Design review of a nanobody against a DUF3081 domain-containing protein

The target is a DUF3081 domain-containing protein from Gammaproteobacteria.

Target sequence: MALHKYLSIFNRVIEHGERRNDKYHSHGLTAWHDFEGYTCFIGYRELTMTIYFHNKYTYDTPDRQTLTEFETLIDQLTNDKAFHG

Starting nanobody, numbered sequentially along the chain: DVQLVESGGGLVQPGGSLRLSCAASGRINIDTTMGWFRQAPGKEREFVVAIFGAFKPRDAVSLEGRFTISRDNAKNTVYLQINSLRPEDTAVYYCASTDSEDLDYSSRESYYDYWGQGTLVTVSS

Folding the sequences together gives this model.
């Protein structure tokens, strides 16, 4: 349900980010996807958010502080007019 | 308002390939979901595949991976690559778009706000 904001940010990192080793970097985030585009990834430090086919998702970090920082950054970018254009 | 124009349809042999294009103009951006549908004669329009930026929220499993969507944001154009064509793929192919945020419904006709006029693909022996 709330995945649209994450995917919107993901798409902007892919479109406008700096490409290094098949990953895209912008604003402290890393974005990449599988070969077909059905699974996409958003990285922040040690955290990876994975978004799956049929709009399912997981996080891979046990560290609540890193997750809180990630969610804060997502909210900041969602409200950043320069980032959204 | 968004205008969508499909092209690339035609007559092809079974087992062949075809690439359809959908040129988008008007109020379109990176947050616009694009989809392909098709309608065979005498049948209801059915979902083929959708794309949201670089993410593909849905495809029709029954098409066995023979249909690949891609997007060129610089040209505001979405493509549908159709491989291993079969006679049952004969249909008018439609491009559709929406800015709706609920990607769970991207396989439904009612999800899309704008539609192209369609391009005919005919597969014959």

All structures here are computed, and every verdict on binding is a prediction drawn from them, not a measurement.

Round 1 makes the change Arg58Gly in the binder's CDR2, where the arginine only grazes target Phe53 and His54. The design ranks higher and becomes the incumbent. Glycine keeps a faint contact with Phe53, and the gain may come from shedding a long side chain that contributes little, or from a freer backbone.

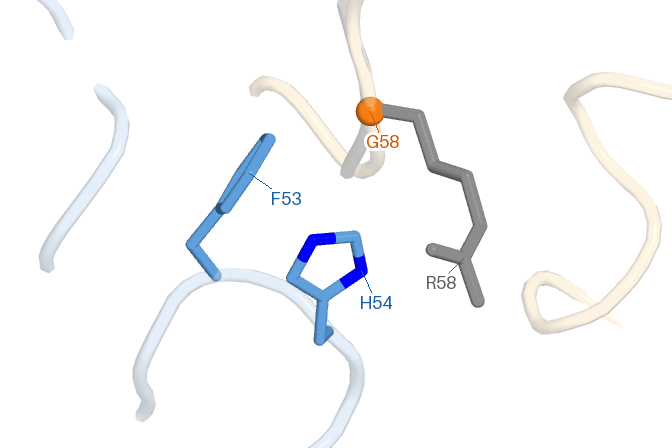
Arg58Gly near target Phe53 and His54, with the old side chain in gray, the new in orange and the target in blue. These views use one predicted model apiece and draw its polar contacts as dashes; only those that persist from model to model count as bonds in the text.

Round 2 tries Pro57Leu next door, replacing a proline that brushes target Phe53 and His54. It ranks worse and is set aside. Leucine only skims target Phe53 and Asn55, while binder Phe55 loses its packing with target Tyr52, and binder Asp59 with target Tyr38. The loop probably settles differently in this setting.

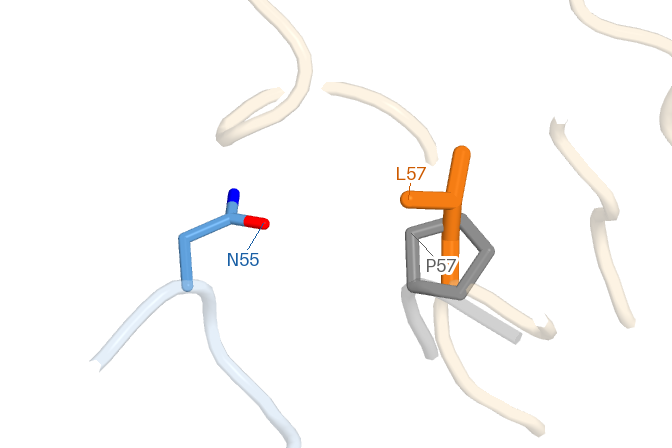
Pro57Leu beside target Asn55.

Round 3 tests Phe52Thr in CDR2. The ring lies against target His4, Leu7 and Ser8, and the backbone hydrogen-bonds to Asn11 of the same helix. The change is predicted to diminish binding greatly, and the incumbent stays. No reliable pose emerges, plausibly because a small polar threonine cannot cover that helical face.

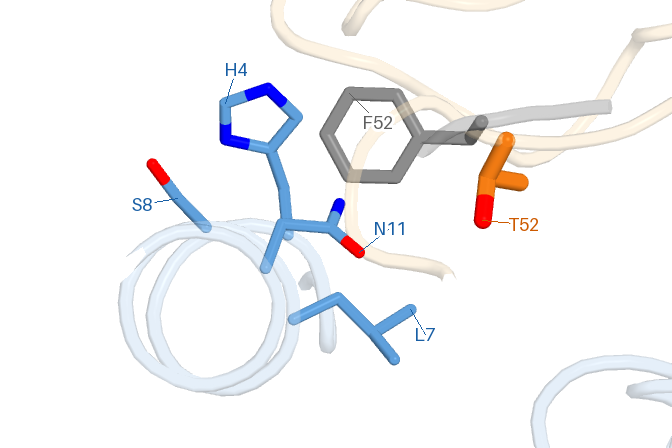
Phe52Thr laid onto the earlier pose, with target His4, Leu7, Ser8 and Asn11.

Round 4 combines Ile30Thr/Asp31Val/Gly58Arg. In CDR1, Ile30 rests against target Asn11, Arg12 and Glu15, while Asp31 hydrogen-bonds to target Ser8 and forms a salt bridge with Arg12. Gly58 grazes target Phe53. The variant ranks far lower and is dropped. It cannot be placed with confidence. Since the starting design docks with Arg58, the loss of CDR1 bulk and charge is the likelier cause, though neither is isolated.

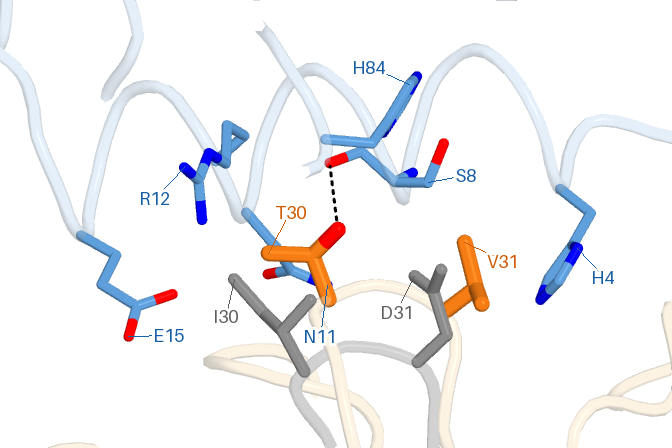
Ile30Thr/Asp31Val facing target Ser8, Asn11, Arg12 and Glu15.

Round 5 makes Phe55Gln in CDR2, where the ring nestles among target Leu7, Cys40, Ile51 and Tyr52. This is predicted to be very harmful and is not kept. The pose becomes uncertain, and a polar amide presumably suits this largely hydrophobic patch between helix and strands poorly.

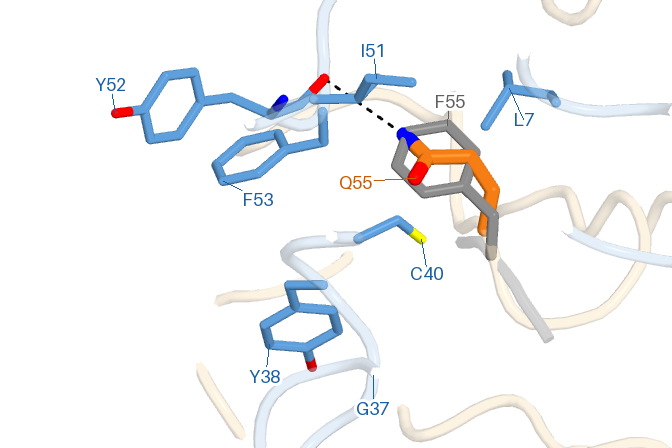
Phe55Gln among target Leu7, Cys40, Ile51 and Tyr52.

Round 6 combines Lys56Val/Pro57Leu/Ser106Gly. Lys56 in CDR2 lies along target loop residues Glu36, Gly37 and Tyr38, hydrogen-bonding to the Glu36 backbone and pairing backbone to backbone with Gly37. Pro57 brushes target Phe53 and His54, and Ser106 in CDR3 has no steady contact. The set is predicted to boost binding, and all three changes enter the incumbent.

Val56 gives up target Glu36 but keeps the Gly37 bond and the contact with Tyr38. Leu57 now sits against target Phe53, and Gly106 still has no steady partner. Binder Phe55, Ala60 and Asn73 gain packing with target Phe53, Tyr38 and Glu15 respectively, while binder Asp59 loses its bond and packing with Tyr38. Better nonpolar packing may explain the gain, but no single change can take the credit. Pro57Leu ranks worse alone, so its effect may depend on its neighbours.

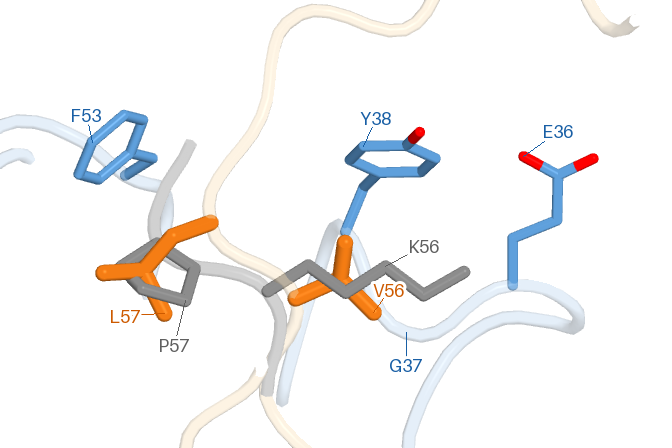
Lys56Val/Pro57Leu with target Glu36, Gly37, Tyr38 and Phe53.

Round 7 tries Val56Phe, at the residue that bonds to target Gly37 and leans on Tyr38. It ranks far worse, so valine stays. The ring meets target Tyr38 and Phe53, but the backbone bond is gone. Binder Ala54 also loses target Phe10, and binder Phe55 loses target Tyr52 and Phe53, suggesting that the bulky ring pushes CDR2 out of place.

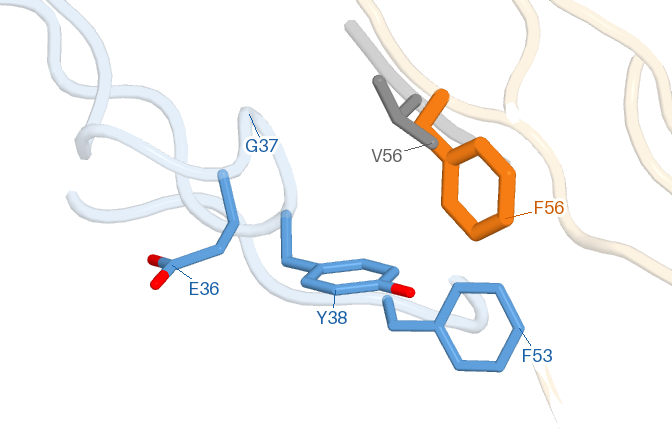
Val56Phe with target Glu36, Gly37, Tyr38 and Phe53.

Round 8 makes Ser107Asp in CDR3, where the serine has only a glancing contact with target Phe53. The change is predicted to be helpful and is carried forward. Aspartate presses against Phe53 and hydrogen-bonds to target His54, and binder Asp104 adds a backbone bond to that histidine. This anchoring of CDR3 apparently outweighs the lost packing between binder Asn73 and target Glu15.

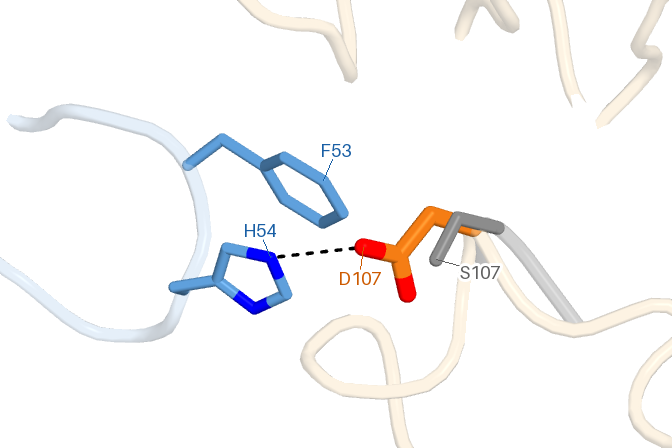
Ser107Asp beside target Phe53 and His54.

Round 9 combines Asp31Glu/Gly58Lys/Asp59Gly. Asp31 holds target Ser8 and Arg12, Gly58 skims target Tyr38 and Phe53, and Asp59 skims Tyr38. The design ranks far lower and is discarded. Without a trustworthy pose, the cause is open. Glutamate keeps the charge but may overreach, and lysine puts a long side chain back at position 58.

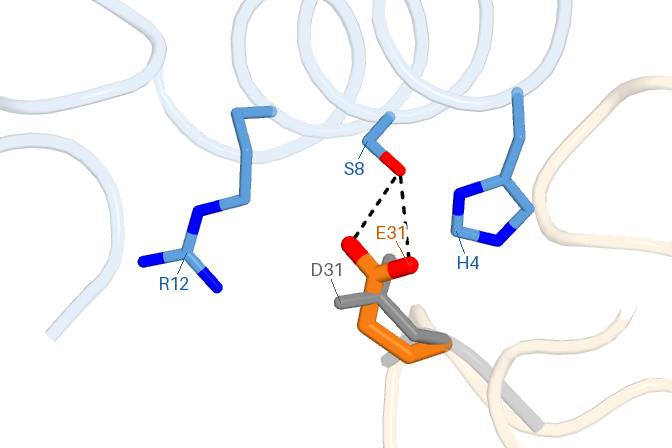
Asp31Glu near target His4, Ser8 and Arg12.

Round 10 tests Gly53Arg, at a CDR2 glycine in light contact with target Asn11. It is predicted to diminish binding sharply, and glycine stays. The variant has no dependable pose, most likely because arginine finds no room so close to the target helix.

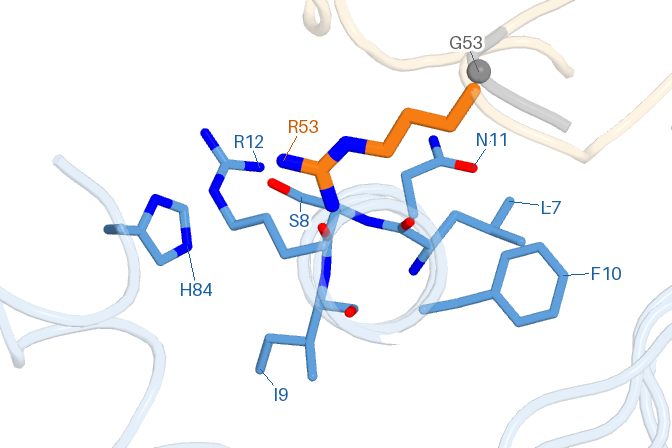
Gly53Arg laid onto the earlier pose, with target Leu7 through Arg12 and His84.

Round 11 tries Phe55Leu, where the ring now touches target Leu7, Cys40, Ile51, Tyr52 and Phe53. It ranks far worse than the incumbent, which stands. Leucine reaches only Leu7 and Cys40, and binder Phe52 loses its backbone bond to target Asn11. Taken with the glutamine result, this suggests that the patch needs the ring's size and shape as well as its hydrophobicity.

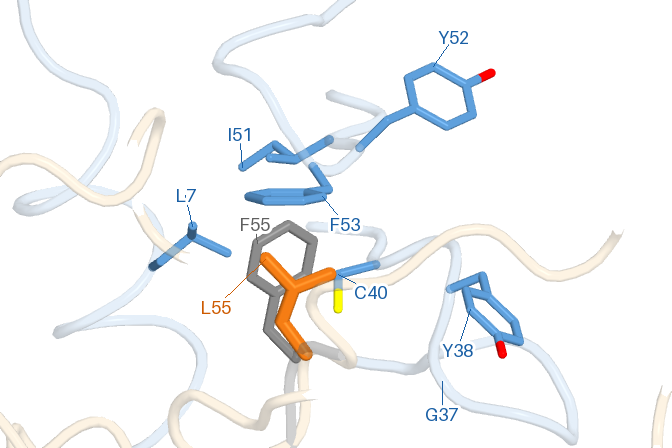
Phe55Leu among target Leu7, Cys40, Ile51, Tyr52 and Phe53.

Round 12 makes Phe52Leu, replacing the ring that spans target His4, Leu7 and Ser8. The change is predicted to be very harmful and is rejected. Leucine keeps the backbone bond to target Asn11 but packs only against Leu7. Binder Asp31 picks up target His4, while binder Asp107 loses its bond to target His54. Leucine seems to cover too little of the helix.

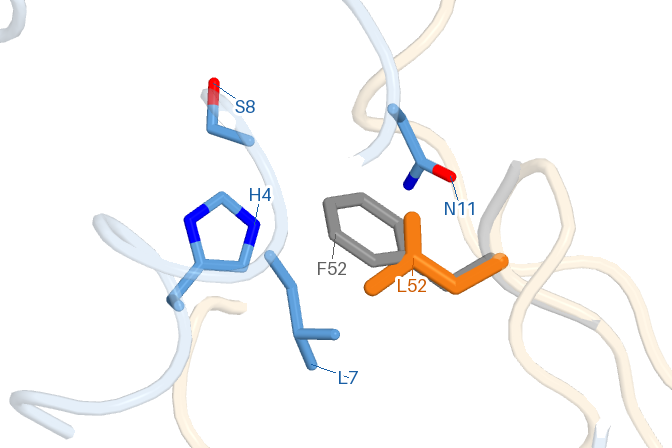
Phe52Leu against target His4, Leu7, Ser8 and Asn11.

Round 13 combines Asp31Leu/Leu103Ile/Asp104Lys. Asp31 pairs with target Ser8 and Arg12. In CDR3, Leu103 touches target His4, and Asp104 hydrogen-bonds to target His54 while lying against it and Asn55. The set ranks far lower and is dropped. No convincing pose results. Removing acidic anchors from two loops is a plausible cause, but the blame cannot be divided.

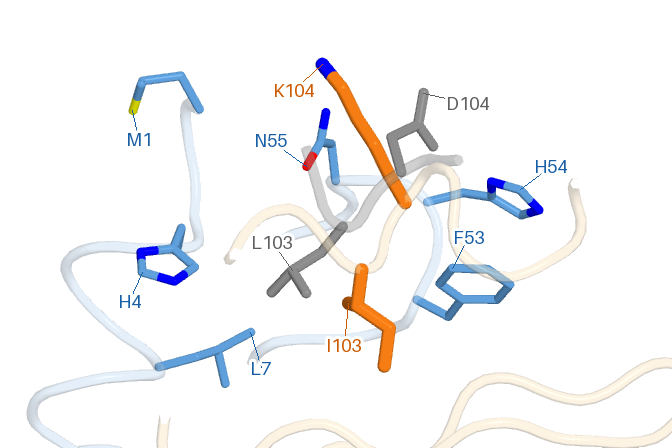
Leu103Ile/Asp104Lys laid onto the earlier pose, near target His4, His54 and Asn55.

Round 14 tests Gly58Glu, at the glycine that grazes target Tyr38 and Phe53. The variant ranks far worse, so glycine remains. Glutamate hydrogen-bonds to target His54, and binder Asp59 and Asp104 gain bonds to target Tyr38 and Asn55 respectively. However, binder Phe55 and Leu57 come off target Phe53, and binder Ala54 off target Phe10. The new polar bonds appear not to repay the lost packing.

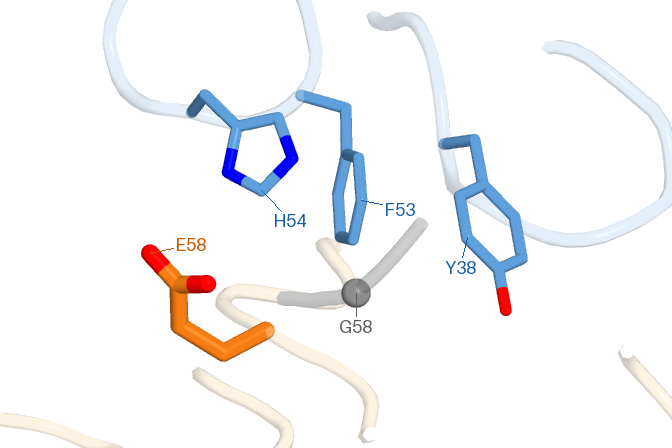
Gly58Glu with target Tyr38, Phe53 and His54.

Round 15 makes Asp31Tyr, at the partner of target Ser8 and Arg12. It is predicted to diminish binding greatly and is not adopted. Tyrosine lies against target Ser8 and His84 and hydrogen-bonds to the latter, but both original polar links vanish, and binder Ile30 loses target Glu15. This single change supports the idea that a short acid opposite Arg12 matters.

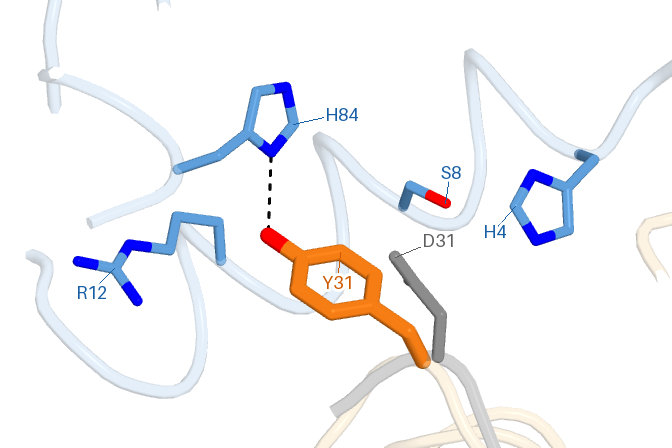
Asp31Tyr with target His4, Ser8, Arg12 and His84.

Round 16 tries Ile30Ser, where isoleucine covers target Asn11, Arg12 and Glu15. It ranks lower, and the incumbent holds. Serine only brushes Arg12 and Glu15. The salt bridge from binder Asp31 is lost, as is the bond from framework Asn73 to target Glu15, so isoleucine's bulk may steady the polar contacts around it.

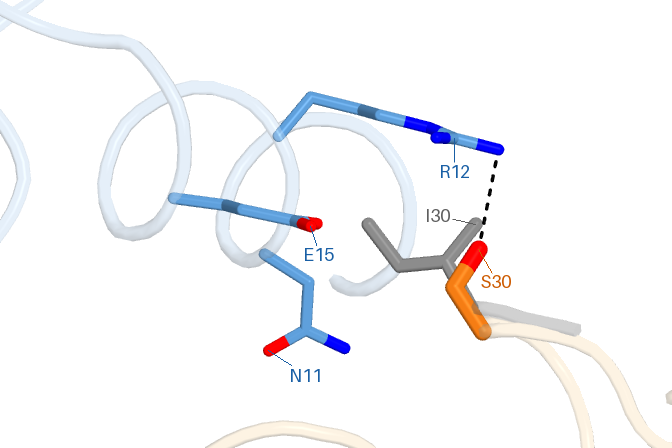
Ile30Ser facing target Asn11, Arg12 and Glu15.

Round 17 tests Leu57Ala, at the leucine resting on target Phe53. The change is predicted to be harmful, and leucine is retained. Alanine still meets Phe53, so the local contact does not explain the result. Binder Phe55 loses target Ile51, binder Asn73 its bond to target Glu15, and binder Asp104 its packing with target His54, which hints at a wider shift.

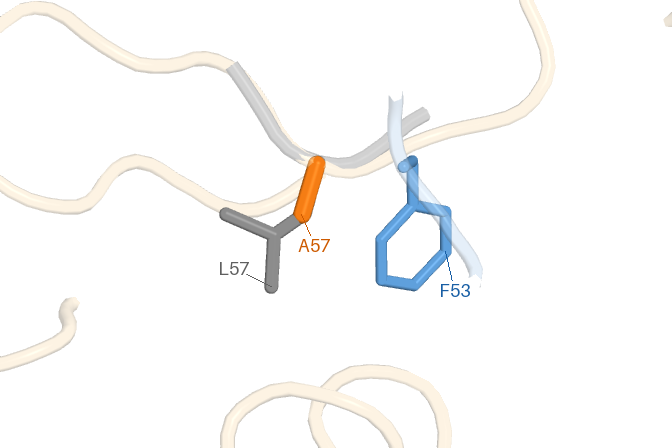
Leu57Ala beside target Phe53.

Round 18 makes Phe52Trp, again at the ring over target His4, Leu7 and Ser8. It ranks far worse and is set aside. Tryptophan touches the same residues, and binder Val49 gains target Tyr38, but the backbone bond to target Asn11 disappears, along with binder Asp31's bond to Ser8. The larger ring probably holds these neighbouring groups away from the helix.

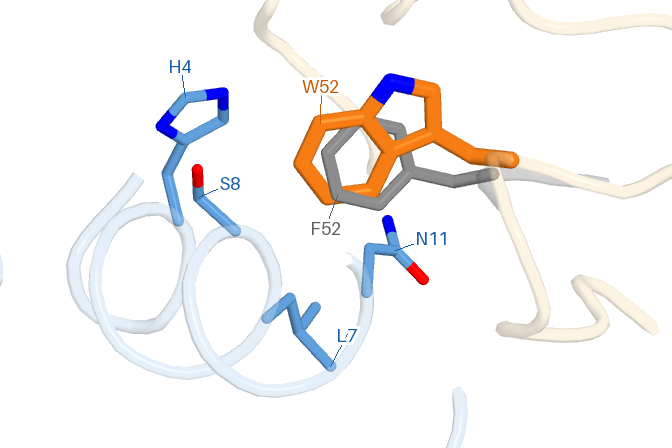
Phe52Trp against target His4, Leu7, Ser8 and Asn11.

Round 19 tries Asp59Trp, at a CDR2 residue that now only skims target Tyr38. The design ranks far lower and is not kept. Tryptophan lies against Tyr38 and hydrogen-bonds to it, and binder Asp104 gains a bond to target Asn55. Yet binder Ala60 loses Tyr38, and binder Phe55 and Leu57 leave target Phe53. As in round 14, the new contacts seem to displace more valuable ones.

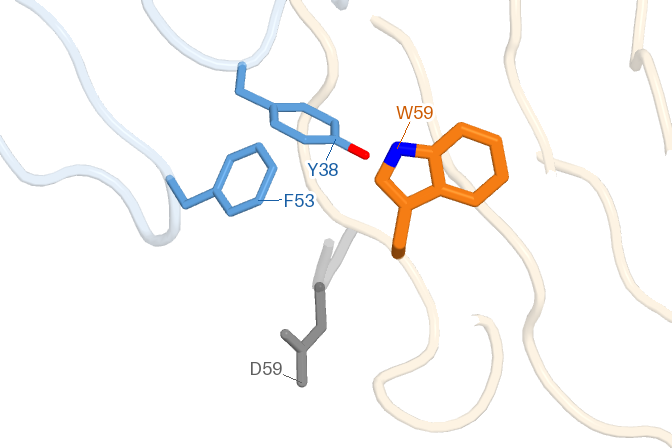
Asp59Trp with target Tyr38 and Phe53, the old binder laid onto the new pose.

The best design is the incumbent from round 8, which carries Lys56Val/Pro57Leu/Arg58Gly/Ser106Gly/Ser107Asp. It ranks far better than the start, and its interface is predicted with confidence.

Final sequence: DVQLVESGGGLVQPGGSLRLSCAASGRINIDTTMGWFRQAPGKEREFVVAIFGAFVLGDAVSLEGRFTISRDNAKNTVYLQINSLRPEDTAVYYCASTDSEDLDYGDRESYYDYWGQGTLVTVSS

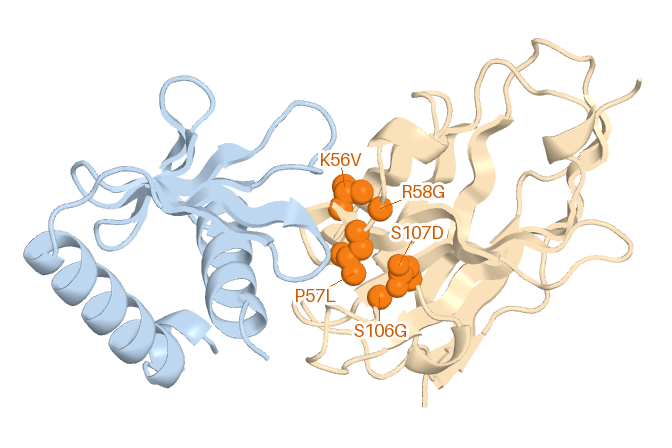
The final complex, with the target in pale blue, the binder in pale orange and side chains that differ from the start as orange spheres.

The predictions favor a binder built around two CDR2 phenylalanines. Binder Phe52 covers the target helix at His4, Leu7 and Ser8, where threonine, leucine and tryptophan all rank far lower. Binder Phe55 fills the patch of target Leu7, Cys40, Ile51, Tyr52 and Phe53, where neither glutamine nor leucine substitutes. In CDR1, they favor a hydrophobic Ile30 beside an acidic Asp31 that pairs with target Ser8 and Arg12.

Elsewhere in CDR2, the preferred arrangement has glycine at 53 and 58, a residue such as valine at 56 that preserves the backbone bond to target Gly37, and, in that setting, Leu57 against target Phe53. In CDR3, Asp104 and Asp107 supply hydrogen bonds to target His54, though only Asp107 is tested alone. The predictions argue against bulky replacements at binder positions 53, 58 and 59, an aromatic ring at 56, and new hydrogen bonds that cost the packing around target Phe53.